# An antibody Fv against a rodent cell morphogenesis protein N-terminal domain-containing protein

Target sequence: YPVEDFEASFQFMQECAQYFLEVKDKDIKHALAGLFVEILIPVAAAVKNEVNVPCLKNFVEMLYQNTFELSSRKKHSLALYPLITCLLCVSQKQFFLNNWHIFLQNCLSHLKVRDNYISVLIL

Starting Fv, with heavy (HC) and light (LC) chains each numbered sequentially: VH: QVQLVQSGAEVKKPGASVKVSCKASGYKFTSYYMHWVRQAPGQGLEWIGEFRIITETINYNEKFKSKATMTVDTSTNTAYMELSSLRSEDTAVYYCASNKLLLGPGSMEYWGQGTLVTVSS VL: DIQMTQSPSSLSASVGDRVTITCSASSSVYYLYWYQQKPGKAPKLLIYDARYLQSGVPSRFSGSGSGTDYTFTISSLQPEDIATYYCQQGDFSSSTFGQGTKVEIK

Backbone model:
């Protein structure tokens, strides 16, 4: 599909991501995280399961990093993990390889605290 | 129309400190990373650090960790960088620059006009 | 710490010449950018992600490379291209500029 049409829709996605990152109401934040998951799966399928259109690639990587940082610094919610996982899984191979270990260790540390000695892979 | 407007030139003596401001307009201040970069006369660009405003993440170049302190005021859309214990080798033009989400973490698309800080004995 | 080394440090070429600048990283980098800086002005972003042109940048500019070795090319040098050019790596923790390449007209 045309890059120009994608870029126009993508500006709206950027504005929604901005609001998602800023909003303090956790019900709204979690709803927006779910919406991004629902949007990203079809987009990744359309670009052969790996986001390689430049603006969408950078959006995925920037949103991943910002969401991961928020989840780590603001007494994160497990509700954000589906979005972080989705972003990592649709990312380019090199970005995935650079980040999956750090994300997995973070996931395991939180599951260890809650369920003591239980390790669950989120992938 | 995005603008980054920096405070005016400063002349300081060795040992003093200086605080450079960078006022942003024409974009949502919290949506972008703010970088600081310096350029000594006749020299190349040096990255000082970045402030990721919405996540409150601050990264410094190791060379500048004890020299520079970056802060932001989101009520005035203004970024600040304070340089302490100034020496003659700190004489440089200091730039702020914004990192737009679409172009990746290092993409400094918008730059301030630069602030000359002169440290003279 | 990743070091970025540009080559050459300066060059002089005629209008219409093909100009090539290389940038070598001390270890593999993921994000690479190219900037143009004219005397007395702030740098201008030309290329992001090693090869994509920023909006409004003429098509005579191009970039390529991956890993540790990157190339910036001006296919036909114009008088307005007199500037210093910088490569930059940047990730989510740090950023490093190359030392710059000064481009002049003969």

All structures and effects on binding described here were computational predictions, not measurements.

## The HC loops along the target helices

The first mutant was HC Glu56Asp/Leu103Lys. HC Glu56, in CDR-H2, had formed a salt bridge with target Lys74, while HC Leu103, in CDR-H3, only grazed target Asn58. Predicted affinity rose, and this became the reference. HC Asp56 lost the bridge and just brushed target Arg73, HC Lys103 stayed peripheral, and LC Tyr48 gained packing against target Pro54. The contacts offered no clear explanation.

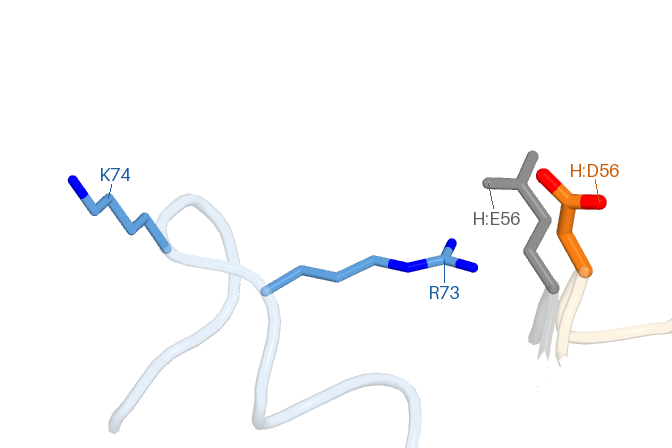
HC Glu56Asp near target Arg73 and Lys74, with the old side chain gray, the new one orange and target residues blue. Throughout, dashed lines are the polar contacts of just the one model drawn; the description keeps to bonds found in a majority of the models.

HC Thr57Arg/Lys100Tyr/Leu101Ile followed. HC Thr57 had hydrogen-bonded to target Glu69, HC Lys100 had scarcely reached target Gln14, and HC Leu101 had packed against target Gln14 and Met62. The mutant was predicted to bind more tightly and became the reference. HC Tyr100 lay against both target Gln14 and Gln18, hydrogen-bonding to the latter, a plausible gain since tyrosine offers a flat face and a hydroxyl to these amides. HC Ile101 made only glancing contacts, but HC Leu102 gained packing on target Met62 and Leu63. HC Arg57 still packed on target Glu69, though close to the like-charged Arg73.

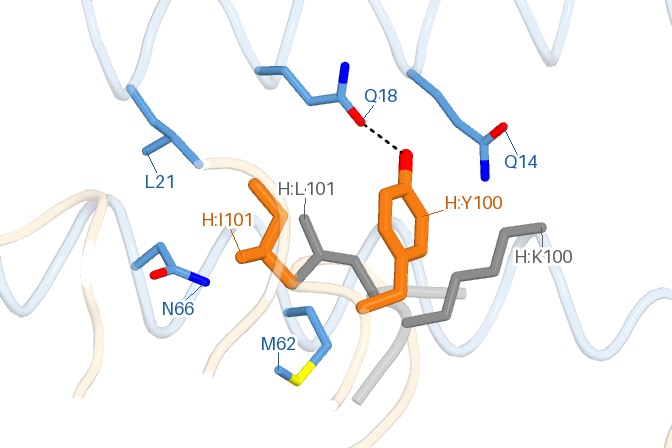
HC Leu101Ile and Lys100Tyr with target Gln14, Gln18, Leu21, Met62 and Asn66.

## Around target Glu61 and Met62

In HC Pro105Leu/LC Tyr31Asp, the CDR-H3 proline had rested on target Met62 and the CDR-L1 tyrosine had hydrogen-bonded to target Glu61. Predicted affinity fell. HC Leu105 kept the methionine contact, and LC Asp31 found a salt bridge with target Lys57 but sat close to Glu61. Trading a hydrogen bond for charge repulsion probably outweighed the new bridge, though losing proline's rigidity may also have mattered.

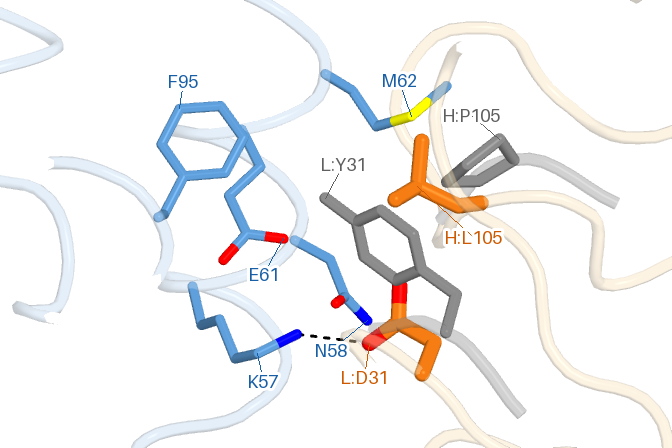
LC Tyr31Asp and HC Pro105Leu with target Lys57, Asn58, Glu61, Met62 and Phe95.

HC Tyr33Leu/Lys103Arg removed a CDR-H1 ring that packed on target Met62 and hydrogen-bonded to Asn66, along with a lysine that skimmed target Asn58 and Met62. Predicted affinity was essentially unchanged, so the reference stood. HC Leu33 made no stable contact and HC Arg103 remained marginal. LC Tyr31 picked up packing on target Met62, perhaps compensating.

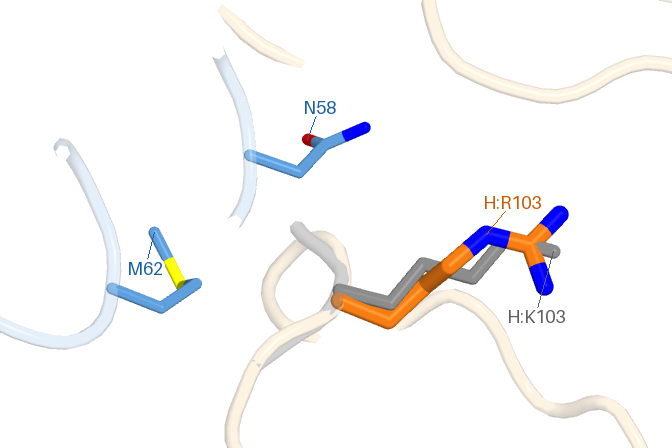
HC Lys103Arg beside target Asn58 and Met62.

Next came HC Leu102Gln/LC Tyr30Asn. HC Leu102 had nestled among target Gln14, Phe59, Met62 and Leu63; LC Tyr30 had covered target Lys57, Glu61, Gln94 and Phe95, hydrogen-bonding to Glu61. The pair was predicted to weaken binding. HC Gln102 left the hydrophobic residues and hydrogen-bonded to target Gln18, with which HC Tyr100 lost contact. LC Asn30 made hydrogen bonds to target Lys57 and Glu61 but lost the ring's packing. Polar contacts apparently could not replace the buried surface.

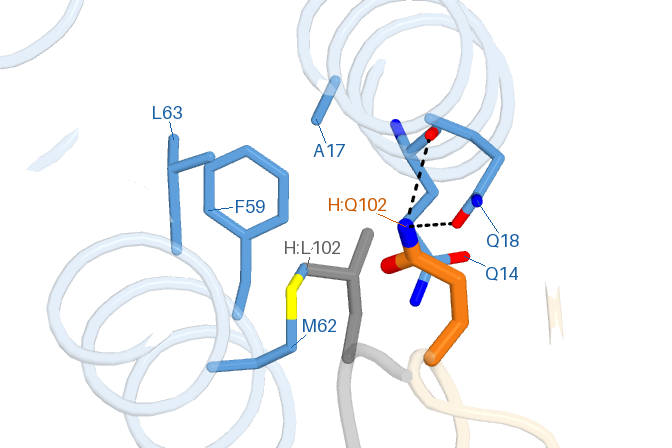
HC Leu102Gln with target Gln14, Ala17, Gln18, Phe59, Met62 and Leu63.

HC Ser31Lys/Tyr33Trp altered two CDR-H1 residues, the serine lying against target Gln18 and the tyrosine engaging target Met62 and Asn66. The mutant was predicted to bind about as tightly as the reference and was not kept. Both new side chains preserved the packing, although the bond to target Asn66 disappeared and HC Pro105 left target Met62. That hydrogen bond again looked dispensable.

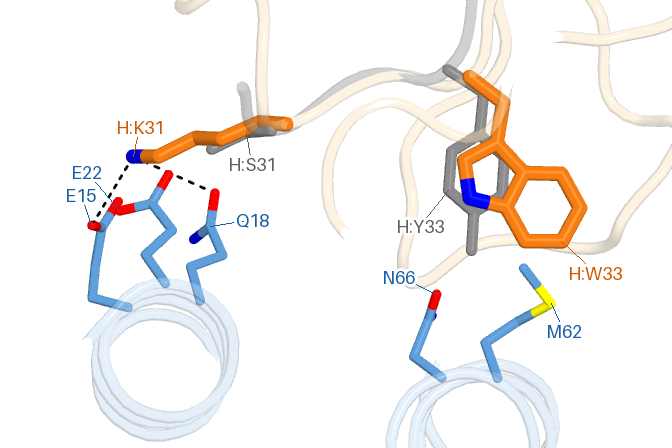
HC Tyr33Trp and Ser31Lys with target Glu15, Gln18, Glu22, Met62 and Asn66.

HC Tyr33His/LC Tyr31Pro/LC Phe92Leu replaced three aromatic residues. HC Tyr33 had contacted target Met62 and Asn66, LC Tyr31 had bonded to target Glu61, and LC Phe92, in CDR-L3, had packed on target Met62 and Gln65. Predicted affinity fell sharply. No reliable bound structure emerged, so the contacts could not be read. Since HC position 33 had tolerated other side chains, the LC replacements were the likelier cause, with proline possibly distorting CDR-L1.

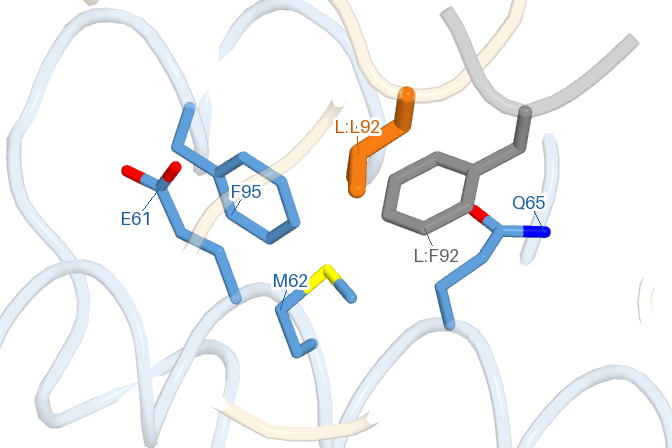
LC Phe92Leu with target Glu61, Met62, Gln65 and Phe95.

## Target Gln18 and the Phe59 patch

In HC Ser31Asn/Leu102Ile/Lys103Ala, the serine had touched target Gln18, the leucine had spanned target Gln14, Phe59, Met62 and Leu63, and the lysine had lain at the fringe. This mutant was predicted to bind much more weakly. HC Asn31 added a hydrogen bond to target Gln18 and HC Ala103 stayed marginal, but HC Ile102 retained only target Phe59. Isoleucine branches nearer the backbone than leucine, so shape as well as hydrophobicity probably mattered here.

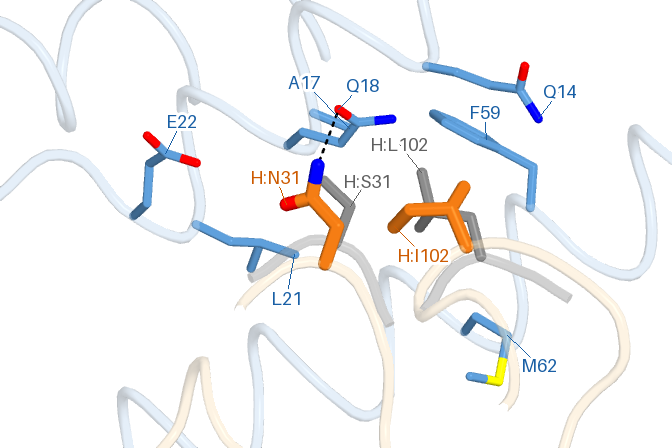
HC Leu102Ile and Ser31Asn with target Gln14, Ala17, Gln18, Leu21, Glu22, Phe59 and Met62.

HC Tyr100Thr/LC Tyr30Lys/LC Phe92Thr changed rings on both chains: HC Tyr100 at target Gln14 and Gln18, LC Tyr30 over target Lys57, Glu61, Gln94 and Phe95, and LC Phe92 at target Met62 and Gln65. The combination was expected to reduce affinity greatly. The Fv could not be placed with confidence. Too much aromatic packing had presumably gone at once, but no single replacement could be blamed.

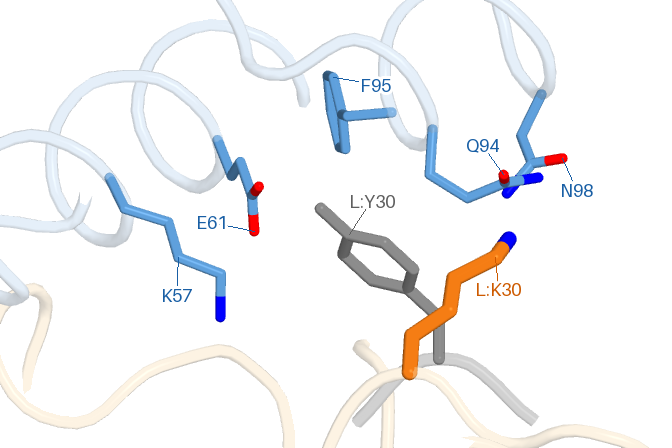
LC Tyr30Lys with target Lys57, Glu61, Gln94, Phe95 and Asn98.

HC Ser31Asn returned in HC Ser31Asn/HC Met108Leu/LC Tyr52Ser. HC Ser31 had packed on target Gln18, HC Met108 in CDR-H3 had no persistent target contact, and LC Tyr52 in CDR-L2 had leaned on target Pro54. The mutant was predicted to strengthen binding and became the reference. HC Asn31 again hydrogen-bonded to target Gln18, HC Leu108 stayed off the target, and LC Ser52 still reached target Pro54, while HC Thr30 lost its bond to target Glu22. The amide pairing was the most visible gain, although its contribution was not isolated.

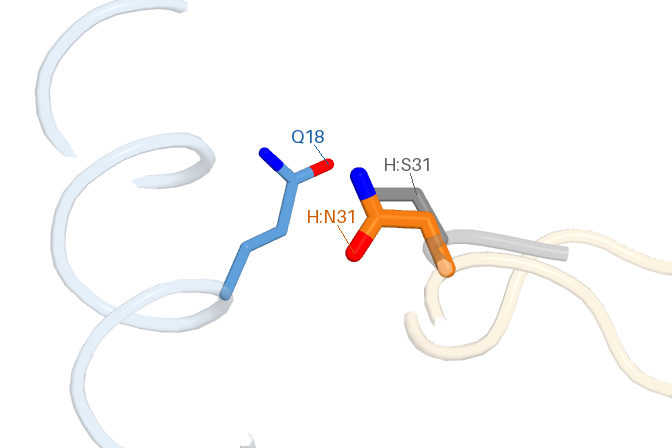
HC Ser31Asn beside target Gln18.

## The charged rim, from target Glu69 to Lys57

HC Tyr33Phe/Arg52Pro/Gly104Asp involved all three HC loops. The tyrosine had contacted target Met62 and Asn66, the arginine had formed a salt bridge with target Glu69, and the glycine had just skirted target Asn58 and Met62. Predicted affinity dropped steeply, and no dependable complex was obtained. Losing the hydroxyl seemed the mildest change. More probably, proline cost the bridge and strained CDR-H2, or aspartate fitted poorly where glycine had been.

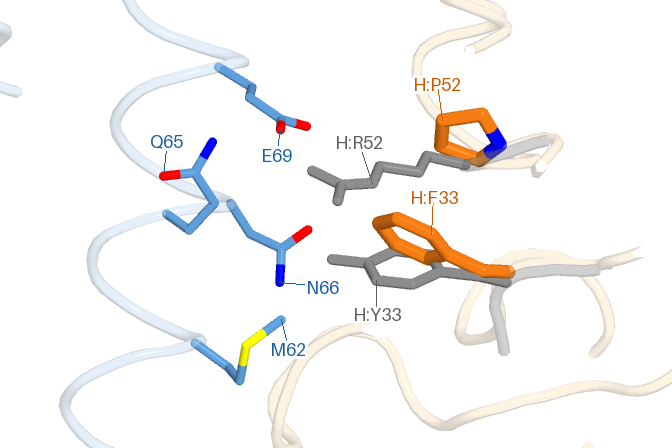
HC Tyr33Phe and Arg52Pro, laid onto the reference pose, with target Met62, Gln65, Asn66 and Glu69.

In HC Arg57Asn/HC Lys103Val/LC Tyr30Leu, the arginine had packed on target Glu69, the lysine had grazed target Asn58 and Met62, and the tyrosine had engaged target Glu61, Gln94 and Phe95. The mutant was predicted to bind more weakly. HC Asn57 gained a hydrogen bond to target Glu69 and HC Val103 remained peripheral. LC Leu30, however, held no lasting contact, and neighbouring LC Tyr31 lost packing on target Glu61. Leucine apparently supplied neither the reach nor the hydroxyl that suited this site.

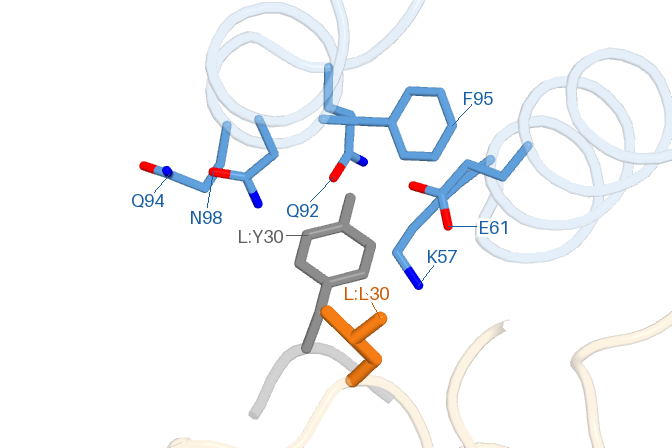
LC Tyr30Leu with target Lys57, Glu61, Gln92, Gln94, Phe95 and Asn98.

HC Gly104Pro/LC Asp49Phe replaced the glycine near target Asn58 and Met62 and the CDR-L2 aspartate paired with target Lys57. A large fall in affinity was predicted. Both new residues packed on target Asn58, but the salt bridge was gone, and HC Leu102 lost contact with target Leu63. The missing charge pair and a stiffened CDR-H3 were both plausible causes.

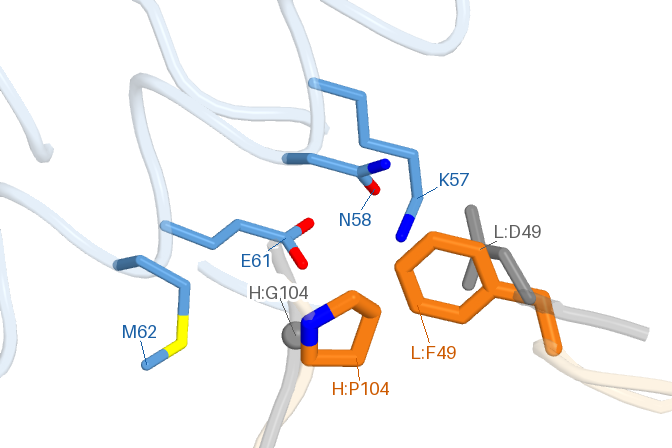
LC Asp49Phe and HC Gly104Pro with target Lys57, Asn58, Glu61 and Met62.

## The face bearing target Gln18 and Glu22

In HC Ile54Val/Thr55Ser/Tyr100Lys, the CDR-H2 isoleucine had packed on target Leu21 and Glu22. The threonine had packed on target Asn66, Glu69 and Leu70, with hydrogen bonds to Glu69 and Arg73, and the tyrosine had held target Gln18. The mutant was predicted to bind far more weakly. HC Val54 kept its contacts, whereas HC Ser55 kept only the hydrogen bonds and HC Lys100 had no steady partner. Losing the threonine methyl and the tyrosine ring probably loosened two separate patches.

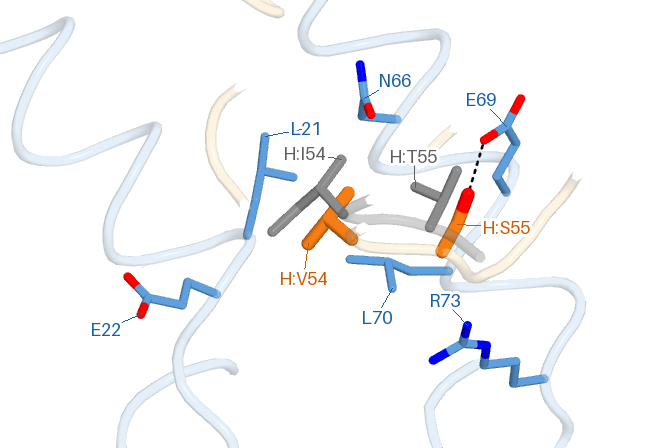
HC Thr55Ser and Ile54Val with target Leu21, Glu22, Asn66, Glu69, Leu70 and Arg73.

HC Lys28Arg/HC Asn31Ser/LC Tyr31Thr changed the CDR-H1 lysine bridging to target Glu22, the asparagine bonded to target Gln18, and the tyrosine that bonded to and packed on target Glu61. These replacements were expected to reduce affinity. HC Arg28 preserved the bridge, and HC Ser31 hydrogen-bonded to both target Gln18 and Glu22. LC Thr31 lost touch with the target, however, and LC Tyr30 slipped off target Gln94 and Phe95, suggesting that the cost lay mainly in CDR-L1.

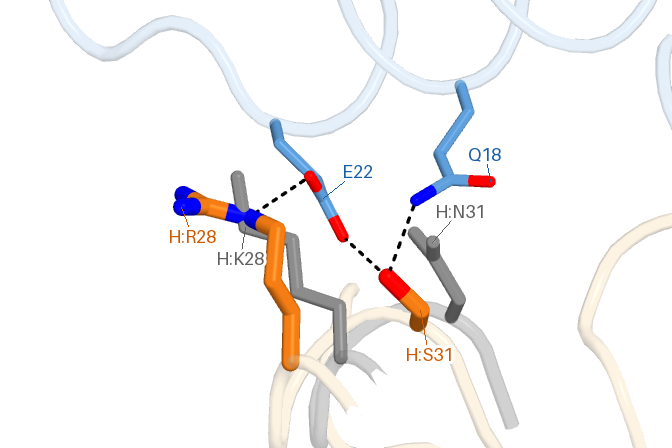
HC Asn31Ser and Lys28Arg with target Gln18 and Glu22.

HC Asn31Ser/Tyr100Lys/Lys103Leu restored three starting residues, replacing two partners of target Gln18 and the lysine near target Asn58 and Met62. Predicted affinity fell substantially. HC Ser31 bonded to target Gln18 and Glu22, and the backbone of HC Leu103 to target Asn58, but HC Lys100 again found no stable contact. As in the previous Tyr100Lys mutant, HC Ile101 lost its backbone hydrogen bond to target Asn66, hinting that the tyrosine also helped seat the loop.

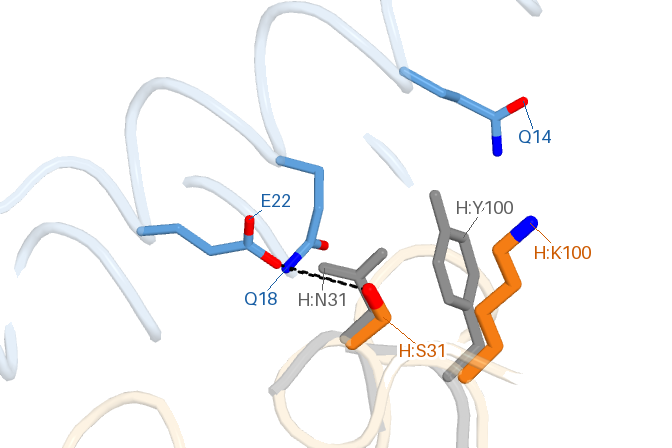
HC Asn31Ser and Tyr100Lys with target Gln14, Gln18 and Glu22.

## What the target surface favored

The best design carried HC Ser31Asn/Glu56Asp/Thr57Arg/Lys100Tyr/Leu101Ile/Leu103Lys/Met108Leu and LC Tyr52Ser. It had a confidently modelled interface and was predicted to bind much more tightly than the starting Fv.

Final sequence: VH: QVQLVQSGAEVKKPGASVKVSCKASGYKFTNYYMHWVRQAPGQGLEWIGEFRIITDRINYNEKFKSKATMTVDTSTNTAYMELSSLRSEDTAVYYCASNYILKGPGSLEYWGQGTLVTVSS VL: DIQMTQSPSSLSASVGDRVTITCSASSSVYYLYWYQQKPGKAPKLLIYDARSLQSGVPSRFSGSGSGTDYTFTISSLQPEDIATYYCQQGDFSSSTFGQGTKVEIK

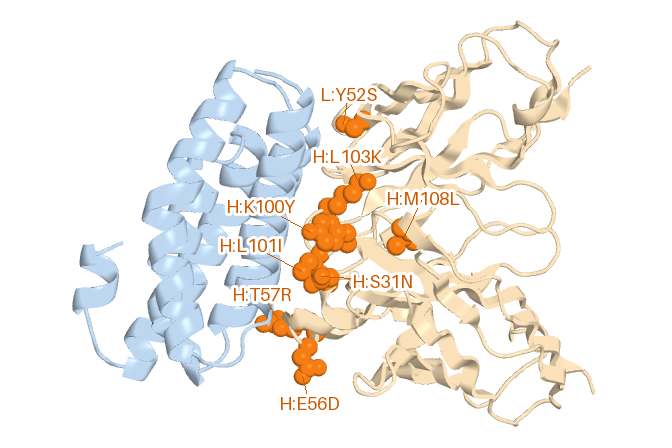
The final complex, with the target pale blue, the Fv pale orange and side chains that differ from the start as orange spheres.

Every mutant combined replacements, so preferences at single positions remained inferences. The predictions favored leucine at HC 102 on the target's Phe59, Met62 and Leu63 patch, and tyrosine at HC 100, supported by HC Asn31, at target Gln18. They favored tyrosines at LC 30 and 31 around target Glu61, phenylalanine at LC 92 against target Met62 and Gln65, and threonine at HC 55 against target Glu69 and Leu70.

Around these, the best design kept salt bridges from HC Lys28 to target Glu22, HC Arg52 to target Glu69, and LC Asp49 to target Lys57. HC 33 tolerated leucine or tryptophan, and HC 103 fared best with a basic side chain, for reasons its slight contacts did not reveal. The predictions argued against shrinking the aromatic anchors, putting an acid beside target Glu61, introducing proline into the loops, replacing HC Gly104, or trading close packing for extra hydrogen bonds.